The site on this DUF1801 domain-containing protein from a Chloroflexota bacterium posed a mixed chemical problem. Aliphatic side chains lay among aspartates and glutamines, with basic loops and a glycine- and arginine-rich tail nearby, so a binder had to cover greasy surface while satisfying polar groups and both kinds of charge. Nothing here was measured: structures and binding outcomes alike are predictions.

Target: MDAEVDRLLIRHTPIVREIAARVRRLILEAMPGAVEQVDPPDGLIAYGTGPRLGEQVLAIAPHANHVNLQFADGVDLADPAGLLEGTGKRVRHVKSRTLEDAERPALGELIAQAVARRRTPGKGTAGNPSRRT

Starting antibody Fv: VH: QVQLLQGGAGLLKPSETLSLTCAVYGGSLNFYIWSWIRQPPGKGLEWIGEIDDSGNANYNPSLESRISISVDTSKNQVFLRVRFVTAADTAVYFCSGGNVWGEEHGGLGIWGQGTMVTVSS VL: DIVMTQSPLSLPVTPGEPASISCRSSQSVLDDEGNNWLVWYLQKPGQAPHLLIYLASNRLSGVPGRFSGSGSGTDFTLKISRVEVEDVGVYYCMQTHDDPFTFGQGTKLEIK

This is the structural model for those sequences.
Amino acid sequence: MDAEVDRLLIRHTPIVREIAARVRRLILEAMPGAVEQVDPPDGLIAYGTGPRLGEQVLAIAPHANHVNLQFADGVDLADPAGLLEGTGKRVRHVKSRTLEDAERPALGELIAQAVARRRTPGKGTAGNPSRRT
Amino acid sequence: QVQLLQGGAGLLKPSETLSLTCAVYGGSLNFYIWSWIRQPPGKGLEWIGEIDDSGNANYNPSLESRISISVDTSKNQVFLRVRFVTAADTAVYFCSGGNVWGEEHGGLGIWGQGTMVTVSS
Amino acid sequence: DIVMTQSPLSLPVTPGEPASISCRSSQSVLDDEGNNWLVWYLQKPGQAPHLLIYLASNRLSGVPGRFSGSGSGTDFTLKISRVEVEDVGVYYCMQTHDDPFTFGQGTKLEIK
Repeated sequence: MDAEVDRLLIRHTPIVREIAARVRRLILEAMPGAVEQVDPPDGLIAYGTGPRLGEQVLAIAPHANHVNLQFADGVDLADPAGLLEGTGKRVRHVKSRTLEDAERPALGELIAQAVARRRTPGKGTAGNPSRRT
Repeated sequence: QVQLLQGGAGLLKPSETLSLTCAVYGGSLNFYIWSWIRQPPGKGLEWIGEIDDSGNANYNPSLESRISISVDTSKNQVFLRVRFVTAADTAVYFCSGGNVWGEEHGGLGIWGQGTMVTVSS
Repeated sequence: DIVMTQSPLSLPVTPGEPASISCRSSQSVLDDEGNNWLVWYLQKPGQAPHLLIYLASNRLSGVPGRFSGSGSGTDFTLKISRVEVEDVGVYYCMQTHDDPFTFGQGTKLEIK
């Protein structure tokens, strides 16, 4: 556990800290060797295959009453349960307001998809880059 | 809080190269898409281009042949170069950043205070 | 390029009165998920712009509640319910739906 993660989470209520810790555990189990980086100004914890922005896959964003798990390429994920929200060019998020929300199997499935897309070296530039449209 | 400190030369002659620096304090380059925006005196804003921390840039096509944007992650700095300047390049130049993960989706939430650049006629 | 057209370009107001600024885009900035890629900035005299509204209608944290954004597709409005002296400056809309990102011409809000 990185001391920077603890410093970020201690700013939040006990339930938000528990939700964030649960989501964090899911990510680290799904992505062994994840590079974990805290962004204190924006209140975020990013996870990726390396430290660069294009290597970041997921981010935890704790809020006053919920936790968002953000997906860097969320627009590309299959979401049959309809959990993804958001309006970025590529970023989407899933909101968790309770521990039960963080334990939804559909959230774990989205995490697994996001991680699988990022495990292949060079795959981020393979295929149709959306910025050409 | 993330702060942007701008530097570089403010007075140029025509045909010279404009070089500007944006130093990032209190945060890391790898959480933002970095942009350059300019504003001619008394006029509106023009987007010059953007870059990520890996050096992937997109430029405004109207300027693309003369500009380059670059990053130096070891110095936590972003740079703008504009070649072959003319009086039309006289403007205040801003660096700014949009957090890829932040709430301000599609917006630029942090800004430098600007660097006035004058190109003599 | 998507052309953004603001009106009015100059807006003198008396403190305490409402203000309304229009921004129109030459193409829709609405995405497939129903979100409008339009943002509003205020540039106070002598300062850099700062973000007020993102995605057409969402106030950035710390922006006073008197500011509101509305609209969809090609037609957007920024409203100030009661103008204060500190609201003086130039208001810009910007679309971030397509590259290159483009700004409106600006609306200069002044106190009478």

H: and L: mark the heavy and light chains, each numbered sequentially, and unprefixed residues belong to the target. At the outset, H:Trp101 of CDR-H3 lay against Leu44 and the segments Gln56–Ala59 and Gln70–Ala72, CDR-H1 reached from Gln37 to Asp42, and the light chain touched Lys89.

## Mutant 1: a lysine and a tryptophan

The first mutant was H:N99K + L:F101W. H:Asn99 had hydrogen-bonded to Asp39 and Asp42, while L:Phe101 had no stable contact. Against the starting design, the pair likely tied on binding and was not kept. The lysine formed a salt bridge with Asp42 and the tryptophan reached the tail, but the bonds to Asp39 and from H:Tyr32 to Asp42 disappeared. Gains and losses may have cancelled.

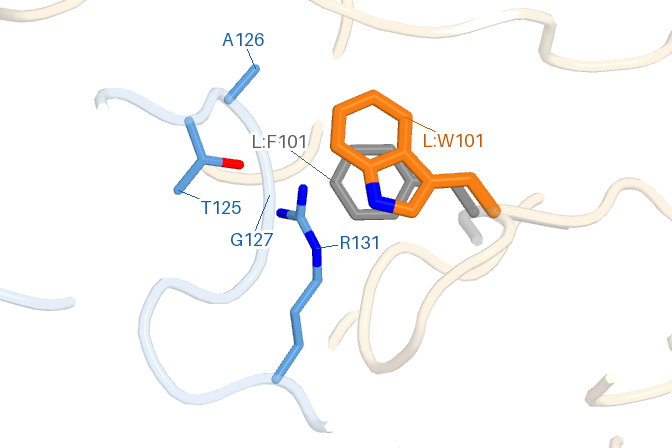
L:F101W near Ala126, Gly127 and Arg131, with the old binder laid onto the new pose; in all close-ups the old side chain is gray, the new one orange and target residues blue. Each close-up shows one of several predicted models, with close polar atoms joined by dashes; some don't hold up in repeat predictions, and the text doesn't count them.

## Mutant 2: arginine in CDR-H3

H:V100R replaced a valine resting on Leu53. The mutation was predicted to improve binding, and this became the best design so far. The arginine also rested on Leu53, so the contacts did not explain the gain, though its long aliphatic stem could plausibly take over from valine.

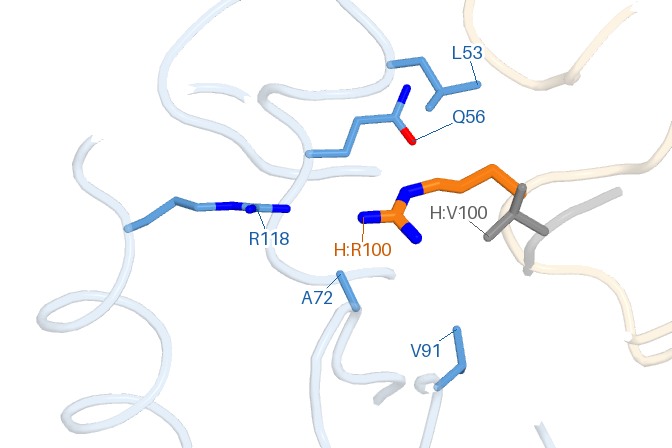
H:V100R with Leu53, Gln56, Ala72, Val91 and Arg118.

## Mutant 3: two smaller side chains

H:H105S + L:W37F changed a histidine lying against Gly88 and Val91 and a tryptophan touching Lys89 and Gly127–Pro129. The modelled binder now bound more readily, and both mutations were carried forward. The pose shifted: the serine grazed Thr87 and Gly88, the phenylalanine retained Lys89, L:Leu55 met Thr87, and H:Ile33 left the tail. Less bulk may have let the Thr87–Lys89 loop settle better, although neither mutation was tested alone.

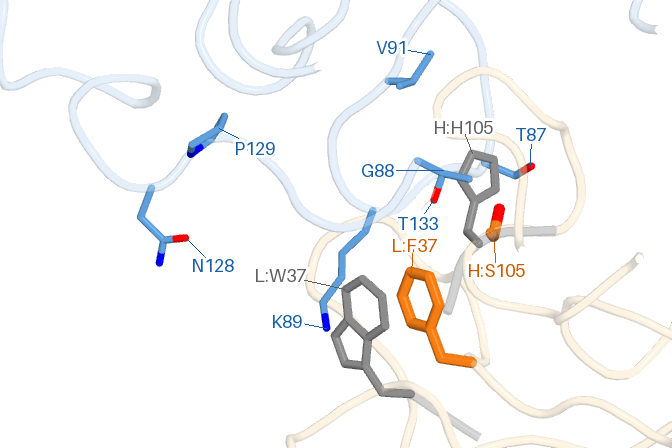
L:W37F and H:H105S with Thr87–Lys89, Val91, Asn128 and Pro129.

## Mutant 4: two positions in CDR-H1

In H:F31Q + H:S35Y, the original phenylalanine had covered Gln37, Asp39, Leu44, Ala46 and Gln56, and the serine had made no lasting contact. Predicted binding dropped sharply, and no reliable pose emerged. Glutamine may have been a poor cover for the leucine and alanine, or tyrosine may have crowded the antibody's interior.

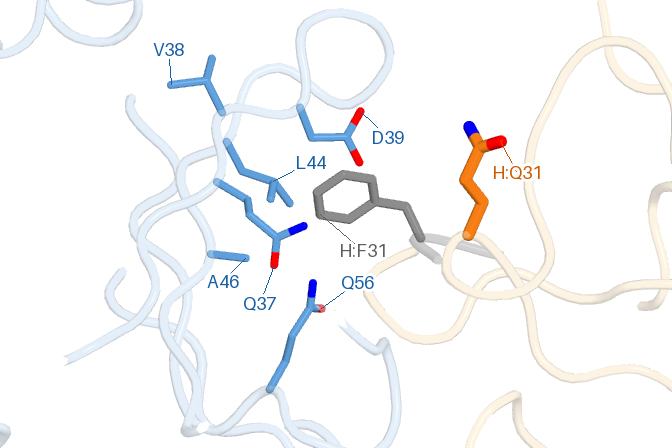
H:F31Q with Gln37–Asp39, Leu44, Ala46 and Gln56.

## Mutant 5: four loops at once

Next came H:W34L + H:A57T + L:N58T + L:H97F. Of the old residues, only L:His97 reached the target, brushing Lys89. This variant showed better predicted binding and became the best design so far, with all four mutations retained. L:Phe97 lay against Arg132 and made a backbone hydrogen bond to it, while the other three remained out of contact. H:Glu50 gained bonds to Asn128 and Ser130, and H:Ile33 met Pro129. A firmer hold on the tail seemed the likeliest reason, but no single mutation could be credited.

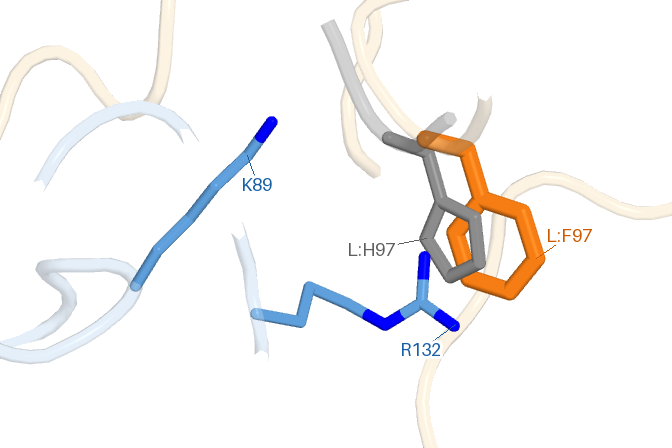
L:H97F with Lys89 and Arg132.

## Mutant 6: a tyrosine and a glutamate

H:Y32V + L:E33N altered the tyrosine that hydrogen-bonded to Asp42 and a glutamate paired with Arg92. Against the best design so far, the pair likely lost heavily on binding. It could not be placed on the target with confidence. Valine has no hydroxyl and asparagine no charge, so two polar anchors were probably removed together.

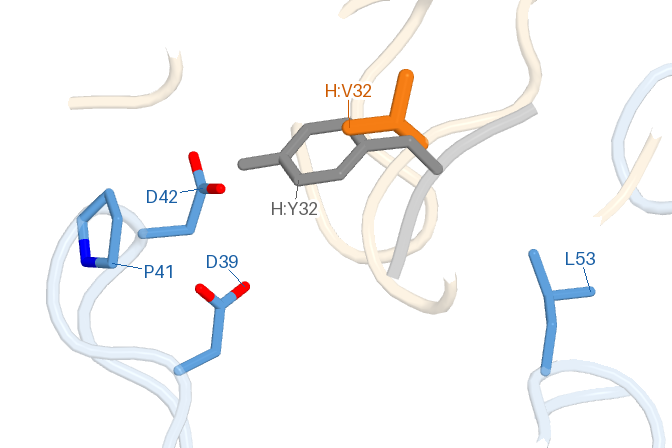
H:Y32V, laid onto the earlier design's pose, with Asp39, Pro41, Asp42 and Leu53.

## Mutant 7: changes across both chains

The mutations were H:Y32K + H:S105Y + L:D31S + L:T96Y. H:Tyr32 had bonded to Asp42, H:Ser105 to the Thr87 backbone, and the L:Thr96 backbone to Lys89, while L:Asp31 skimmed Arg132. Together they were predicted to impair binding severely, leaving no trustworthy pose. Offering lysine to the aspartates was apparently not enough, and two new tyrosines may have crowded the Lys89 loop.

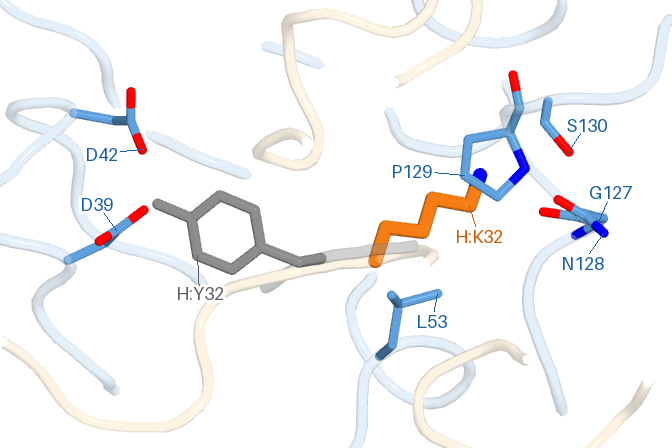
H:Y32K, laid onto the earlier design's pose, with Asp39, Asp42, Leu53 and Gly127–Ser130.

## Mutant 8: two polar residues and two rings

H:D53V + H:S105D + L:F37G + L:F97R involved an aspartate bonded to the Leu53 backbone, the serine beside Thr87 and Lys89, and two phenylalanines against Arg132, with L:Phe37 also touching Lys89. The modelled binder bound far less readily. In a shifted pose, H:Asp105 bonded to the backbone of Lys89 and Arg90, but the valine only grazed Leu53, the glycine and arginine lost contact, and L:Glu33 came near the like-charged Asp76. Those losses presumably outweighed the new bonds.

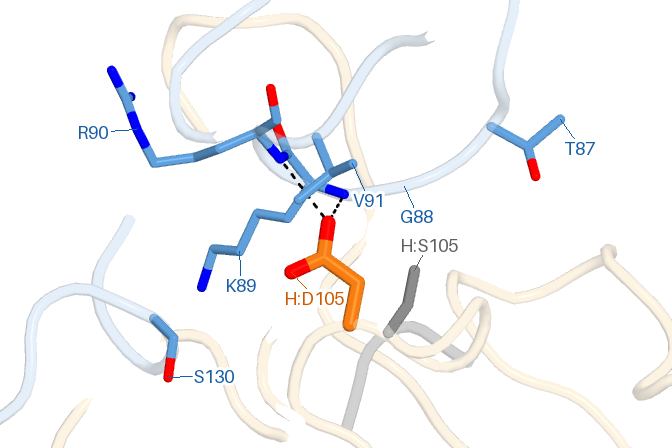
H:S105D with Thr87–Val91 and Ser130.

## Mutant 9: an asparagine in CDR-L1

L:N35S shortened a residue that only brushed Thr87. Predicted binding dropped. The serine touched Lys89, but the pose moved, separating H:Phe31 from Leu44, H:Ile33 from Pro129 and H:Glu50 from Asn128. The asparagine may have helped set the loop's shape or the docking angle despite its slight contact.

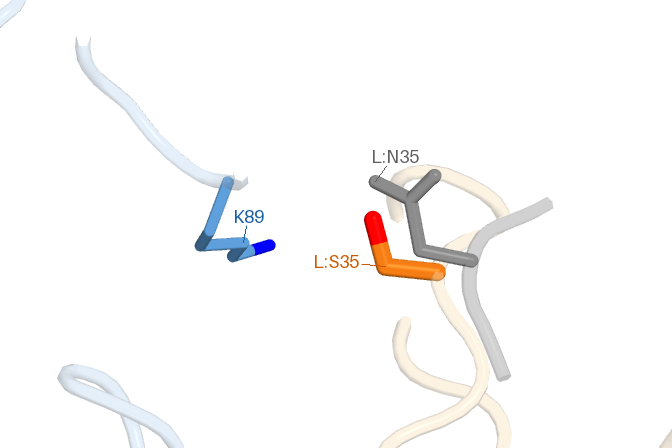
L:N35S beside Lys89, with the old binder laid onto the new pose.

## Mutant 10: proline in CDR-H3

H:R100P + L:F101L replaced a phenylalanine that lightly touched Lys89, Ser130 and Arg131, and the arginine, which by now bonded to the Leu53 backbone and lay against Leu53, Ala72 and Pro129. The variant showed poorer predicted binding. Proline kept only the packing on Leu53, and the leucine made no stable contact. Proline's short reach and lack of a hydrogen-bond donor may have contributed.

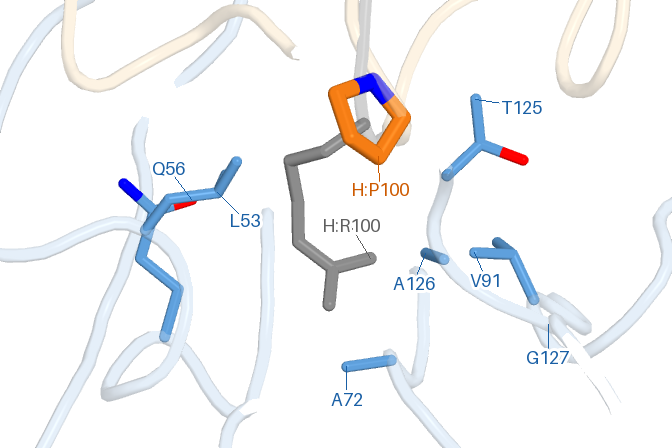
H:R100P with Leu53, Gln56, Ala72, Val91 and Thr125–Gly127.

## Mutant 11: phenylalanine in CDR-H3, with three companions

This mutant was H:N30S + H:S54G + H:R100F + L:T96N. H:Asn30 had bonded to Gln37, Pro51 and Gln56, H:Ser54 had skimmed Arg52, H:Arg100 had held Leu53, and L:Thr96 had bonded to Lys89. Against the best design so far, it likely lost on binding. The phenylalanine covered Leu53, Ala72, Val91 and Ala126 but could not bond to the Leu53 backbone. H:Ser30 kept only the Gln56 bond, while the other two positions behaved as before. Extra hydrophobic contact apparently did not repay the lost hydrogen bonds.

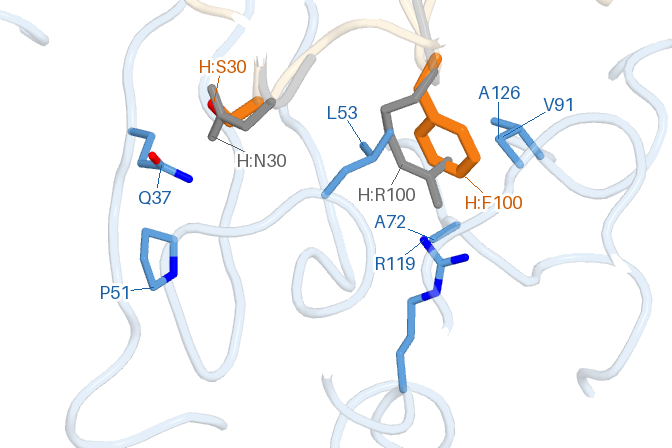
H:R100F and H:N30S with Gln37, Pro51, Leu53, Ala72 and Val91.

## Mutant 12: lysine in CDR-H3

H:R100K + L:F101L revisited the arginine on Leu53, Ala72 and Pro129 and the phenylalanine at the edge of the tail. The pair was predicted to impair binding greatly. The leucine touched Arg131, and the lysine bonded to the backbone of Leu53 and Gln56, but it lost Ala72 and Pro129 and sat near Arg118. Since mutant 10 shared L:F101L, lysine evidently fared worse than proline in that background. Its compact charge may have tolerated Arg118 less well than arginine's broad, delocalized one.

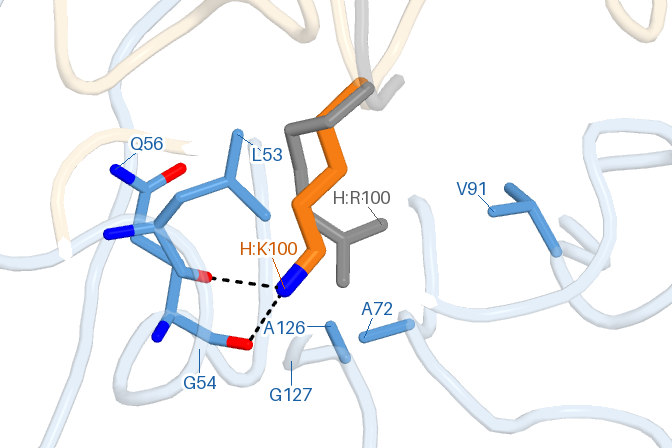
H:R100K with Leu53, Gly54, Gln56, Ala72 and Val91.

## Mutant 13: serine in CDR-H1

H:N30S was tested alone, replacing the asparagine whose side chain bonded to Gln37 and the Pro51 backbone and whose main chain bonded to Gln56. The modelled binder bound about as before, and the mutation was not kept. Serine preserved the Gln37 and Gln56 bonds, suggesting that the one to Pro51 was dispensable and that mutant 11 had suffered mainly from its other mutations.

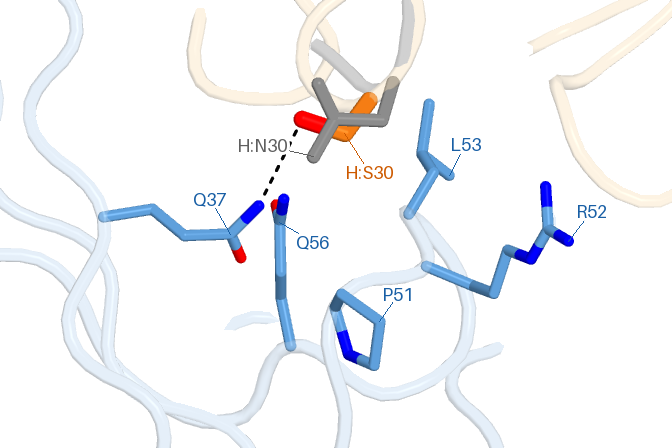
H:N30S with Gln37, Pro51–Leu53 and Gln56.

## Mutant 14: a tyrosine and an aspartate

H:Y32P + L:D98Y changed the partner of Asp42 and an aspartate salt-bridged to Arg132. Predicted binding fell steeply, with no dependable pose. Proline could not supply the hydroxyl and may have distorted CDR-H1, while tyrosine could not supply the charge. All three replacements of H:Tyr32 had now ended this way, though always alongside other mutations.

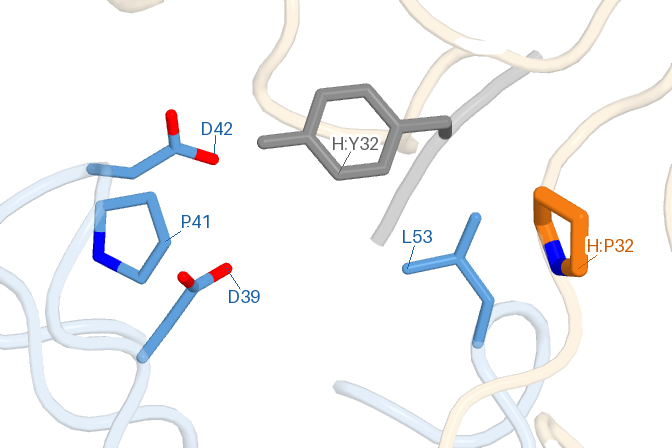
H:Y32P with Asp39, Pro41, Asp42 and Leu53.

## Mutant 15: valine in CDR-H1

H:N30V put a nonpolar side chain in place of the asparagine bonded to Gln37, Pro51 and Gln56. The variant showed essentially unchanged predicted binding and was not kept. Only the main-chain bond to Gln56 survived, so the side-chain bonds here probably contributed little.

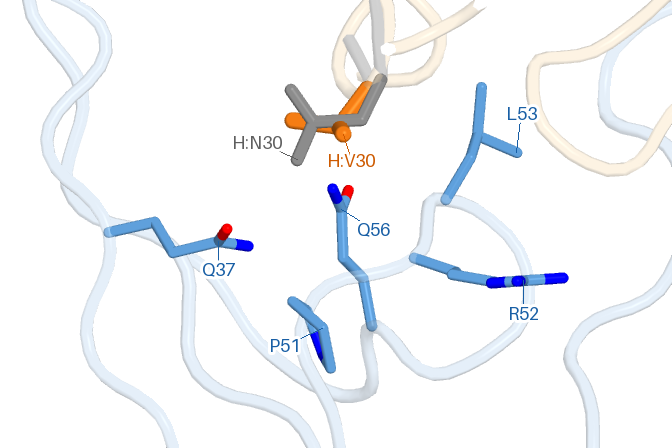
H:N30V with Gln37, Pro51–Leu53 and Gln56.

## What the predictions favored

The best design overall was mutant 5, carrying H:W34L + H:A57T + H:V100R + H:H105S + L:W37F + L:N58T + L:H97F. It had a confidently modelled interface and was predicted to bind far better than the starting antibody.

Final design: VH: QVQLLQGGAGLLKPSETLSLTCAVYGGSLNFYILSWIRQPPGKGLEWIGEIDDSGNTNYNPSLESRISISVDTSKNQVFLRVRFVTAADTAVYFCSGGNRWGEESGGLGIWGQGTMVTVSS VL: DIVMTQSPLSLPVTPGEPASISCRSSQSVLDDEGNNFLVWYLQKPGQAPHLLIYLASTRLSGVPGRFSGSGSGTDFTLKISRVEVEDVGVYYCMQTFDDPFTFGQGTKLEIK

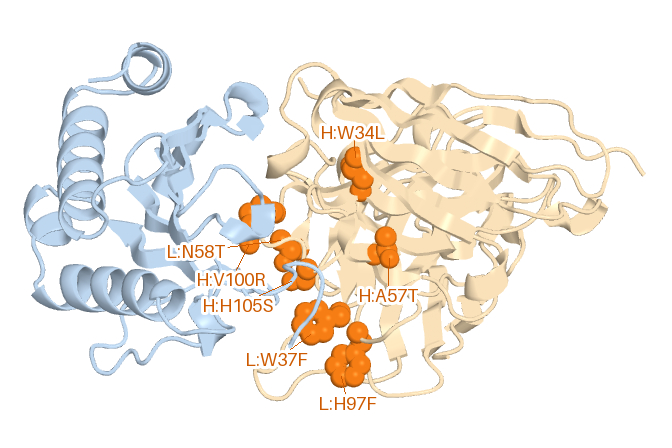
The final complex, with the target pale blue, the binder pale orange and side chains that differ from the start as orange spheres.

The favored models had an aromatic core: H:Trp101, never mutated, lay among Leu44, Leu58 and Phe71, and H:Phe31 covered Leu44 and Ala46. Around it, H:Tyr32 and H:Asn99 donated hydrogen bonds to Asp42, and H:Asp53 and H:Arg100 held Leu53. The clearest single preference was arginine over valine at H:100, whereas H:30 accepted serine or valine.

The basic side of the target appeared to suit a small polar residue at H:105, phenylalanines at L:37 and L:97, and carboxylates at L:33 for Arg92, H:50 and L:99 for Arg131, and L:98 for Arg132. Contacts with the tail varied between models and deserved caution.

The predictions disfavored serine at L:35 and, with the caveat that these came in combinations, lysine, proline or phenylalanine at H:100, loss of the rings at H:31, H:32, L:37 or L:97, and removal of the acids facing the target's arginines.